Changing a minibinder against NatA

The surface this binder covers on NatA, a eukaryotic N-terminal acetyltransferase, is a largely hydrophobic helical face bordered by charged residues and loops. The binder has 64 residues and meets it with two helices and a tail. All structures and binding changes here are computed from predicted interfaces, not measured.

Target sequence: MSVNIRCATTEDLLNIQHCNLQCLPENYQMKYYLYHALSWPQLSYVAEDEKGRIVGYVLAKMEEDCEDNPHGHITSLAVKRSHRRLGIAQKLMNQASRAMVECFGAKYVSLHVRRSNRAALNLYTSSLQFEVSEVEPKYYADGEDAYAMKRDLTSFHHEKALRDRAHKEGNVHTHLGRCCGDHS

Starting binder, the first running best: QRSRRRALLRAFMKELLNEFLRENGGEYGRELDENFSDEEILKYLKIFFKHYFKKNKHFDIFLQ

This is the structural model for those sequences.
């Protein structure tokens, strides 16, 4: 089973919305997907199978008015049931986080997760180094509380610095960047 | 398929921008419909979205 991770384009948004509707109770109108794709084209990613069908996505943005402490936010993350526990969510999240650092200098990334979502909470704490920062009461439309979580992005800043130094030394045999470098 | 999806999204973006301009001023709406390039449409949509979604943080809560 082969899965490819790539930067989302506006042509993906209808299929991303379809994946969202299959996976999550938090659903968005198309204009919110357009908001992400037009404002932060570098930050959203899809997982696709060998036939090009979207099996997962991450939708991400930068928070506004934080020039001296730039940070991102994960708006939505989903992987179809058929493709879970293959590390796809981790790959999607890491690619979005890397792009936040490379394109926007993000210091950390935040998200909200349902207090009852043990699988997602375990993924975020155990595999992605998020920490709970706050419990927000009645955050979701049905009245469920959320954990507000944050992840420090220092490791991706170090990764970028190493890649930038390798490029500056004039012997780069690997590709530079993915979405942040305007490559697809 | 991919070409068809691109065409549908462009039409939706134009209609959404026209709705924004009708709410905020008829002069911009008239000029936008006739003379704006795709690049200008995207520029104004970015401005509209920044204002619209930033002012209503409740959208993030309900939309997540």
């Amino acid at each position: 089973m082969s899965v490819n991770i790539r930067c989302a384009t506006t042509e993906d948004l209808l299929n991303i919305q379809h994946c969202n509707l299959q996976c999550l109770p938090e659903n968005y109108q198309m204009k919110y997907y357009l908001y992400h794709a037009l404002s932060w084209p570098q930050l959203s990613y899809v997982a696709e199978d060998e036939k090009g069908r979207i099996v997962g996505y991450v939708l991400a943005k930068m928070e506004e008015d934080c020039e001296d402490n730039p940070h991102g936010h994960i708006t939505s993350l989903a992987v179809k049931r058929s493709h879970r526990r293959l590390g796809i969510a981790q790959k999607l999240m890491n690619q979005a986080s890397r792009a936040m650092v490379e394109c926007f200098g993000a210091k950390y990334v935040s998200l909200h997760v349902r207090r009852s979502n043990r699988a997602a909470l375990n993924l975020y704490t155990s595999s992605l180094q998020f920490e709970v920062s706050e419990v927000e009461p009645k955050y979701y439309a049905d009245g469920e509380d959320a954990y507000a979580m944050k992840r420090d992005l220092t490791s991706f800043h170090h990764e970028k610095a190493l890649r930038d130094r390798a490029h500056k030394e004039g012997n780069v045999h690997t590709h530079l960047g993915r979405c942040c470098g305007d490559h697809s | 398929q991919r070409s068809r999806r691109r065409a549908l999204l462009r039409a939706f973006m134009k209609e959404l921008l026209n709705e924004f301009l009708r709410e905020n001023g008829g002069e911009y709406g008239r000029e936008l419909d006739e003379n704006f390039s795709d690049e200008e449409i995207l520029k104004y949509l970015k401005i509209f979205f920044k204002h619209y979604f930033k002012k209503n943080k409740h959208f993030d809560i309900f939309l997540q």

1. What happens with F49→R, in the binder's second helix? The change is predicted to diminish binding. Phenylalanine rests against the target's L34, Y35 and L38, whereas the arginine candidate cannot be placed reliably. A charge probably suits this hydrophobic patch poorly.

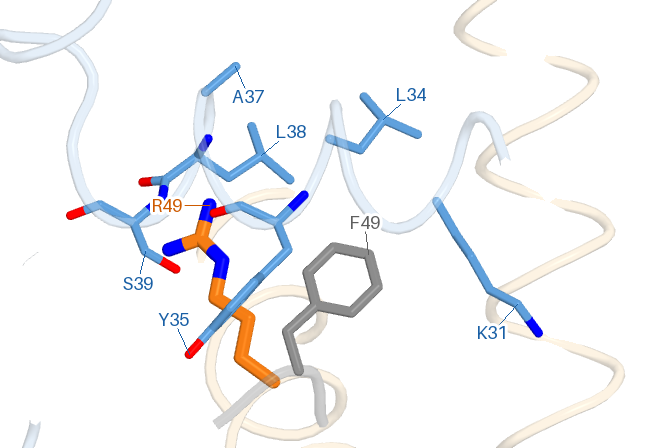
F49→R is overlaid on the earlier pose near target L34, Y35 and L38, with the old side chain gray, the new one orange and target residues blue. Each close-up shows one of several predicted models, with close polar atoms joined by dashes; the description keeps to bonds found in a majority of the models.

2. How does K46→W, a turn earlier, fare? It too is predicted to diminish binding. Lysine lies against target L38, presumably using its hydrocarbon stem, and with tryptophan no dependable pose emerges. The rigid double ring may fit badly where a flexible chain can adapt.

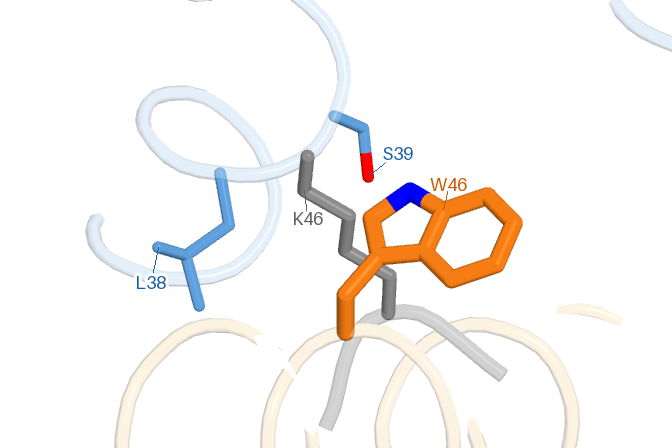
K46→W is shown beside target L38 and S39.

3. What about F49→P together with D60→G in the tail? Predicted binding diminishes. The changes remove the ring on target L34, Y35 and L38, and an aspartate that hydrogen-bonds to target Y32 and forms a salt bridge with target K61. The new pose is uncertain. Proline tends to disrupt helices, but either change could be responsible.

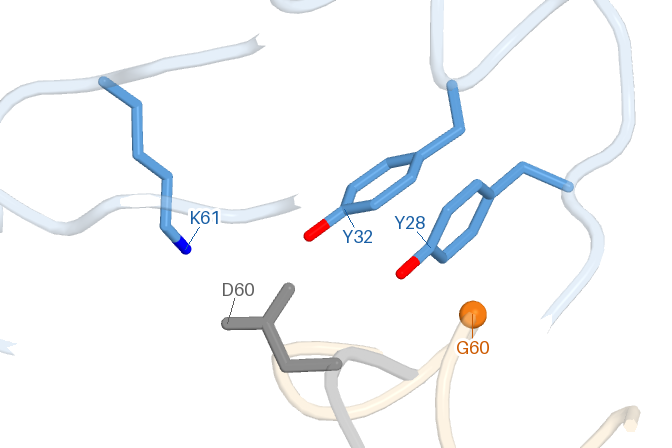
D60→G is overlaid on the earlier pose near target Y28, Y32 and K61.

4. Suppose we combine L16→F in the first helix with L63→V in the tail? The pair is predicted to diminish binding. L16 originally touches target K31, and L63 touches target Y28 and Y32. One side chain grows and the other shrinks, but without a trustworthy pose the contacts cannot tell us which matters.

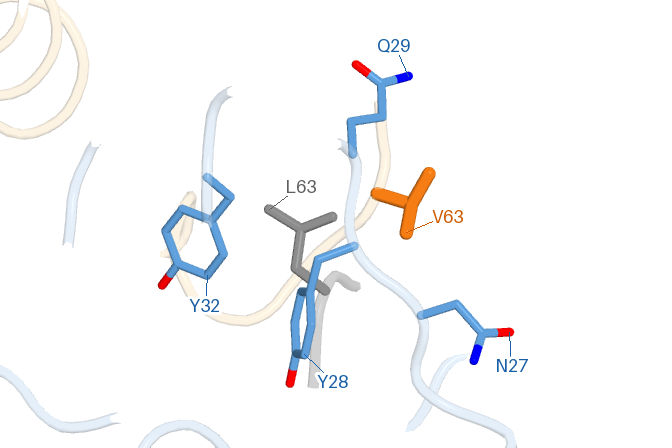
L63→V is overlaid on the earlier pose near target N27, Y28, Q29 and Y32.

5. What does F49→V do? Binding is expected to diminish, and the candidate finds no convincing placement. Valine is hydrophobic, but it is short and branches next to the backbone, so it may reach target L34, Y35 and L38 poorly and destabilize its own helix.

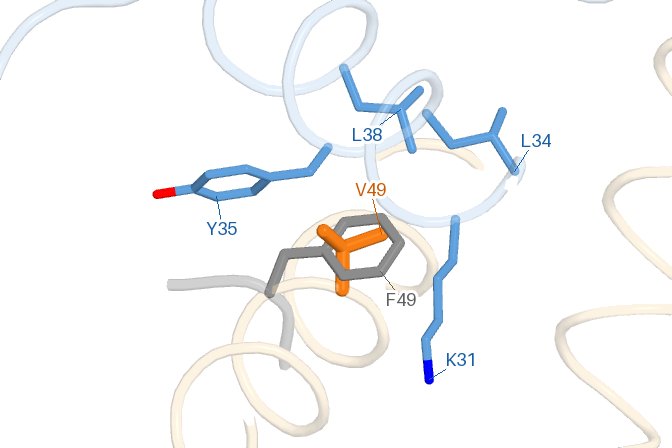
F49→V is shown with target K31, L34, Y35 and L38.

6. Where do F12→Q and K50→Q, one in each helix, lead? Together they are predicted to diminish binding. F12 covers target M30 and L34, while K50 only grazes target Y35 and E64. The new arrangement is unresolved. Losing the hydrophobic ring seems the likelier cause, though neither change is tested alone.

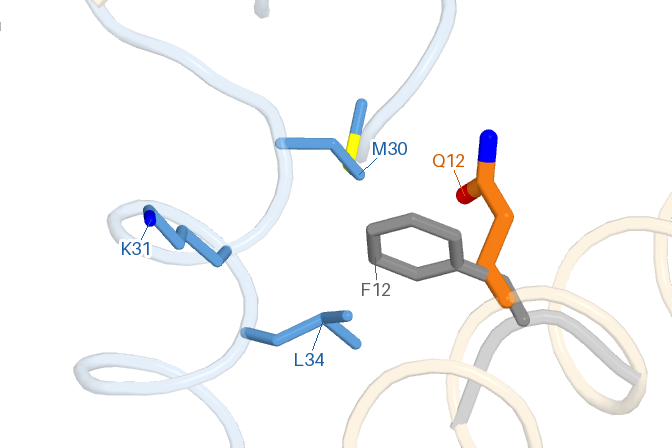
F12→Q is shown with target M30, K31 and L34.

7. And F49→Y? Again the prediction is diminished binding, with no reliable pose. Tyrosine adds only a hydroxyl to the ring, which suggests that the patch of target L34, Y35 and L38 has little room for extra length or polarity.

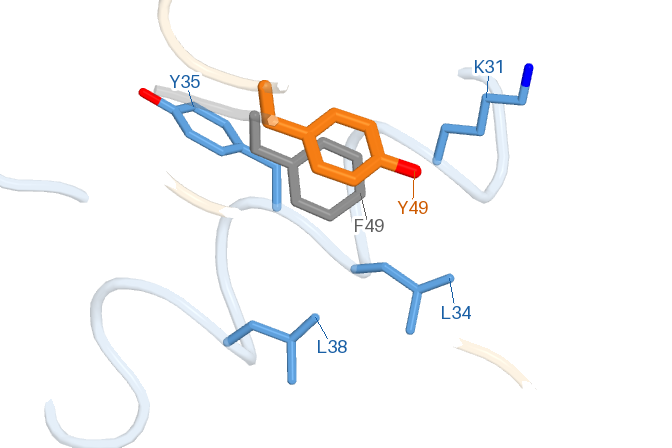
F49→Y is shown with target K31, L34, Y35 and L38.

8. What follows from F59→K and I61→K, both in the tail? They are predicted to boost binding. F59 has no stable target contact, and its replacement just brushes target Q29. I61 lies against target Y139, whereas binder K61 rests on target Y32 and makes a backbone-to-backbone hydrogen bond with Q29. The binder shifts, bringing its Y52 against target K31 and its F62 against target E26 and Y28. The gain may come from this repositioning more than from the charges, and neither change can claim it alone. Both enter the running best.

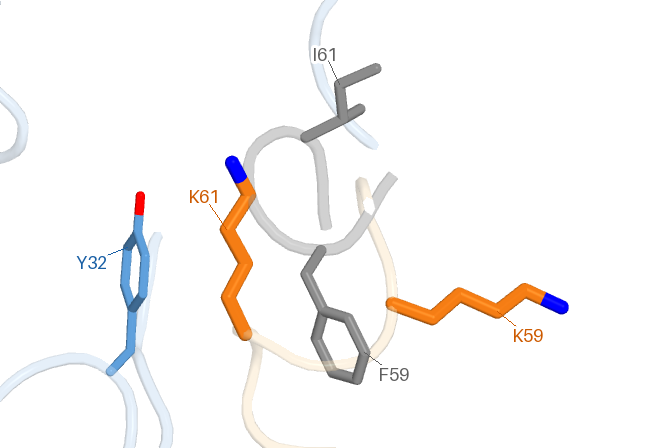
I61→K and F59→K are shown near target Y32, with the old binder overlaid on the new pose.

9. How do L16→Y and F62→T compare with this new running best? They are predicted to diminish binding sharply. L16 touches target K31, while F62 lies on target E26 and Y28 and hydrogen-bonds to Q29 through the backbone. The candidate cannot be positioned with confidence. Threonine may offer too little surface, tyrosine may be too bulky, or both.

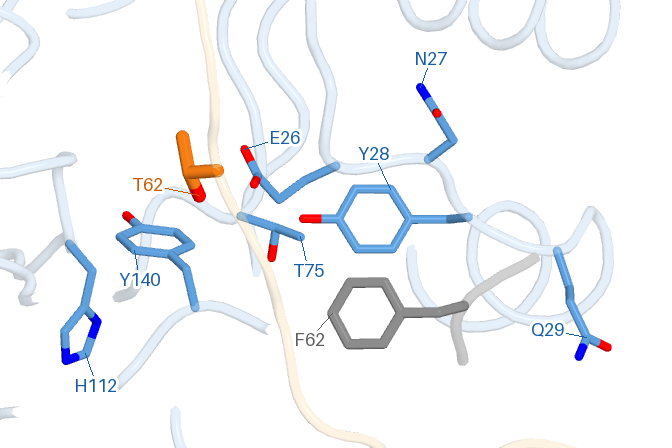
F62→T is overlaid on the earlier pose near target E26, N27, Y28 and Q29.

10. What comes of K61→P in the binder's tail? Modelled binding diminishes. Proline still touches target Y32, but the backbone hydrogen bonds from binder positions 61 and 62 to target Q29 both disappear. Proline lacks an amide hydrogen and restricts the chain's shape, which plausibly spoils this pairing.

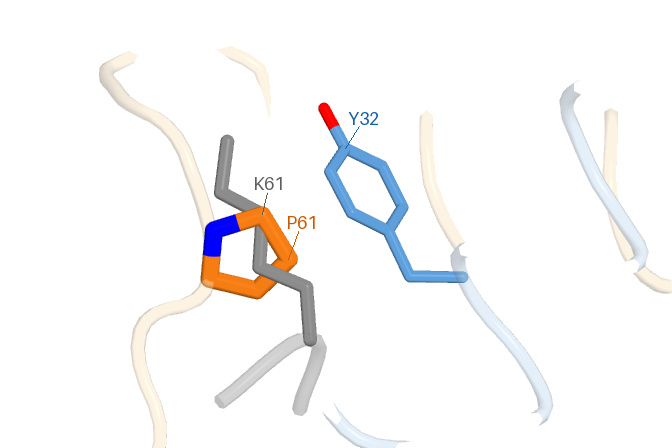
K61→P is shown beside target Y32.

11. How does the binder respond to L45→A in its second helix? The predicted result is greatly diminished binding. Leucine leans on target L38, and the alanine candidate has no well-defined pose. A lone methyl probably leaves a gap, at the interface or between the binder's own helices.

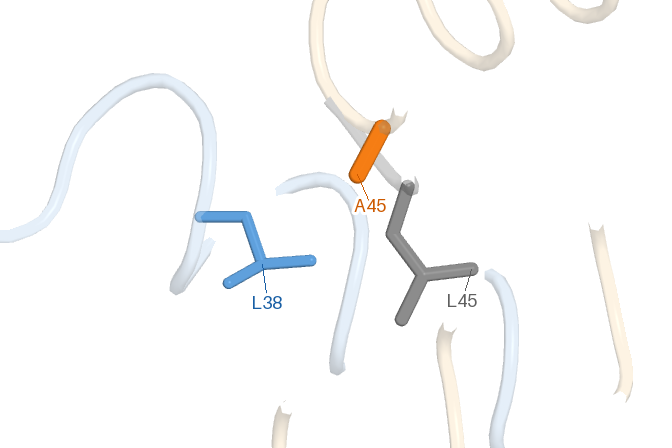
L45→A is shown beside target L38.

12. What of L42→K with K50→R, along the same helix? This combination is predicted to boost binding. Lysine keeps leucine's contact with target L38, and arginine settles against target E64, which K50 only skims. Arginine's longer reach toward an acidic residue is a reasonable explanation, though the two effects are not separated. The running best takes both changes.

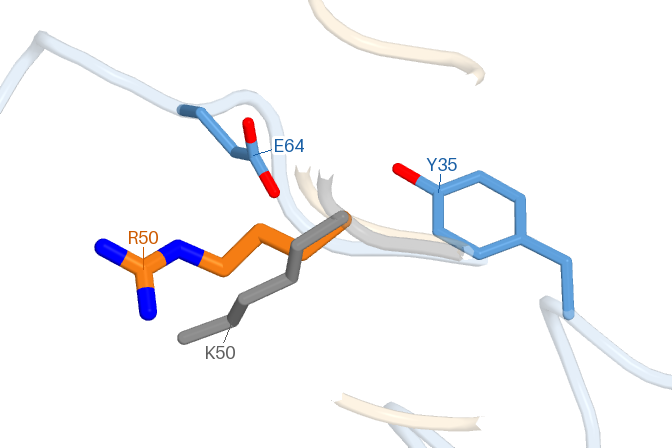
K50→R is shown with target Y35 and E64.

13. What does K46→G bring? It is predicted to diminish binding. Lysine's contact with target L38 dwindles to almost nothing, and binder Y52 loses its packing on target K31. Glycine has no side chain and loosens helices, which could explain an effect so far along the chain.

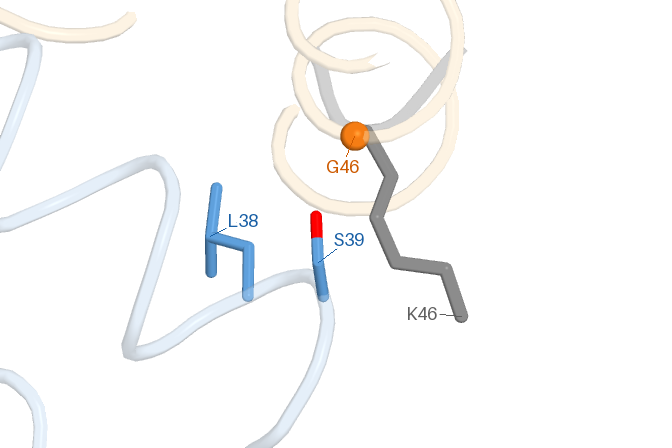
K46→G is shown with target L38 and S39.

14. Now, what if L16→W accompanies R50→M? A steep fall in binding is predicted. Tryptophan touches target M30, K31 and L34, where leucine touches only K31, and binder L9 gains target L14. But methionine gives up target E64 and hardly reaches Y35. Binder Y52 also loses its hydrogen bond and packing with target K31, and binder K54 its salt bridge with target D65. The added hydrophobic contact apparently fails to repay these losses, which either change might cause.

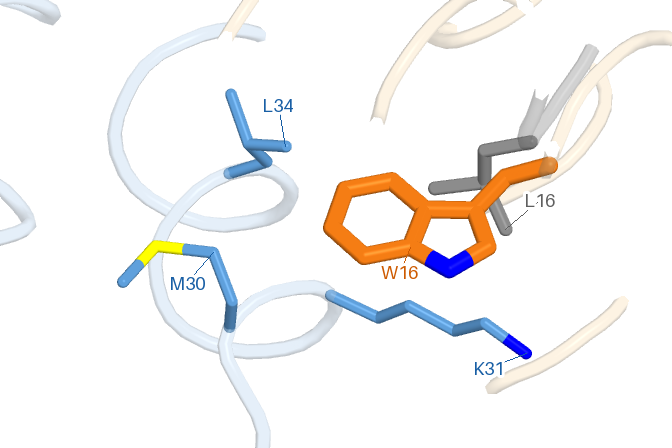
L16→W is shown with target M30, K31 and L34.

15. What is the effect of F12→W, in the first helix? Predicted binding stays about the same. Tryptophan covers target M30 and L34 just as phenylalanine does, while target K31 loses its contact with binder L16 and its hydrogen bond with Y52. The larger ring seems tolerated without adding anything overall, and the running best keeps F12.

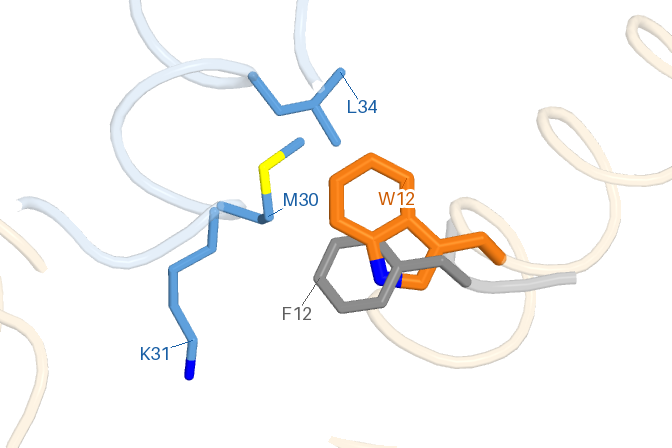
F12→W is shown with target M30, K31 and L34.

16. How does F49→L turn out? This change is predicted to boost binding, and it joins the running best. Phenylalanine by now touches target K31, L34, Y35 and L38, and leucine keeps only L34 and Y35. In the first helix, however, binder R5 gains target N15 and L9 gains target M30. Leucine is nonpolar, longer than valine and comfortable in a helix, so it may fill the patch while letting the binder settle closer elsewhere.

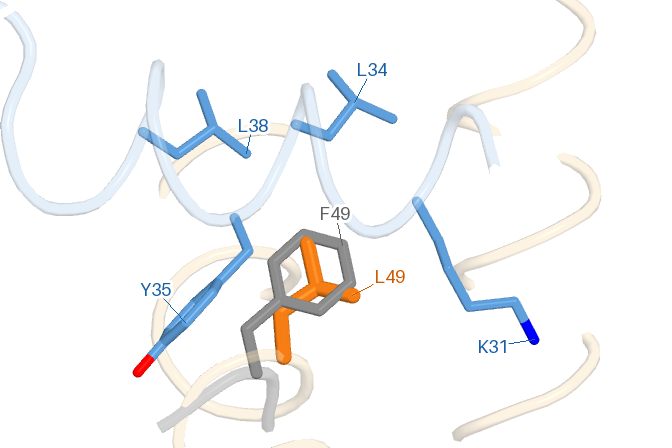
F49→L is shown with target K31, L34, Y35 and L38.

The best design overall carries L42→K, F49→L, K50→R, F59→K and I61→K. It is predicted to bind far better than the start, with a confidently modelled interface.

Final binder: QRSRRRALLRAFMKELLNEFLRENGGEYGRELDENFSDEEIKKYLKIFLRHYFKKNKHKDKFLQ

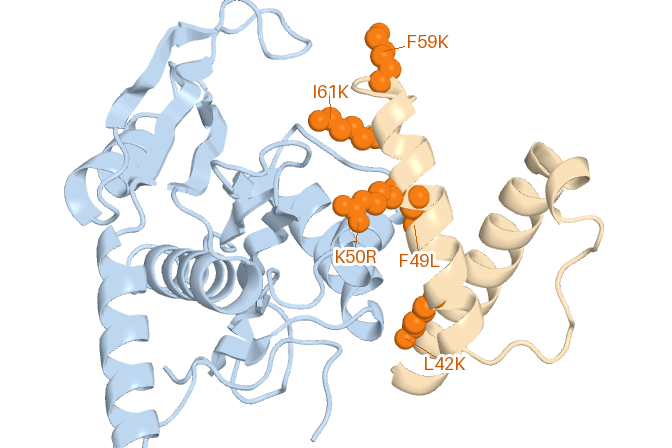
The final complex has the target in pale blue, the binder in pale orange and the side chains that differ from the start as orange spheres.

So what does this target want? At the center, the predictions favor hydrophobic binder side chains over target M30, K31, Y32, L34 and Y35: an aromatic ring at 12, with M13, L16, L49, Y52 and F53 around it. At 49, leucine does best, while arginine, valine and tyrosine, tried on the starting design, all fall below phenylalanine. Position 45 favors leucine over alanine, although its target contact is not evident in the final model. Long, flexible lysines at 42 and 46 suit target L38.

At the edges, the predictions favor positive charges facing the target's acids, with binder R6 pairing with E11 and R50 with E64. They also favor a tail whose backbone, at 60 to 63, hydrogen-bonds to target Q29 and N27, with binder K61 on Y32 and F62 on E26 and Y28. They argue against proline at 61 and against glycine or tryptophan at 46. Aromatic rings at 16 also warrant caution, though each is tested only alongside a second change.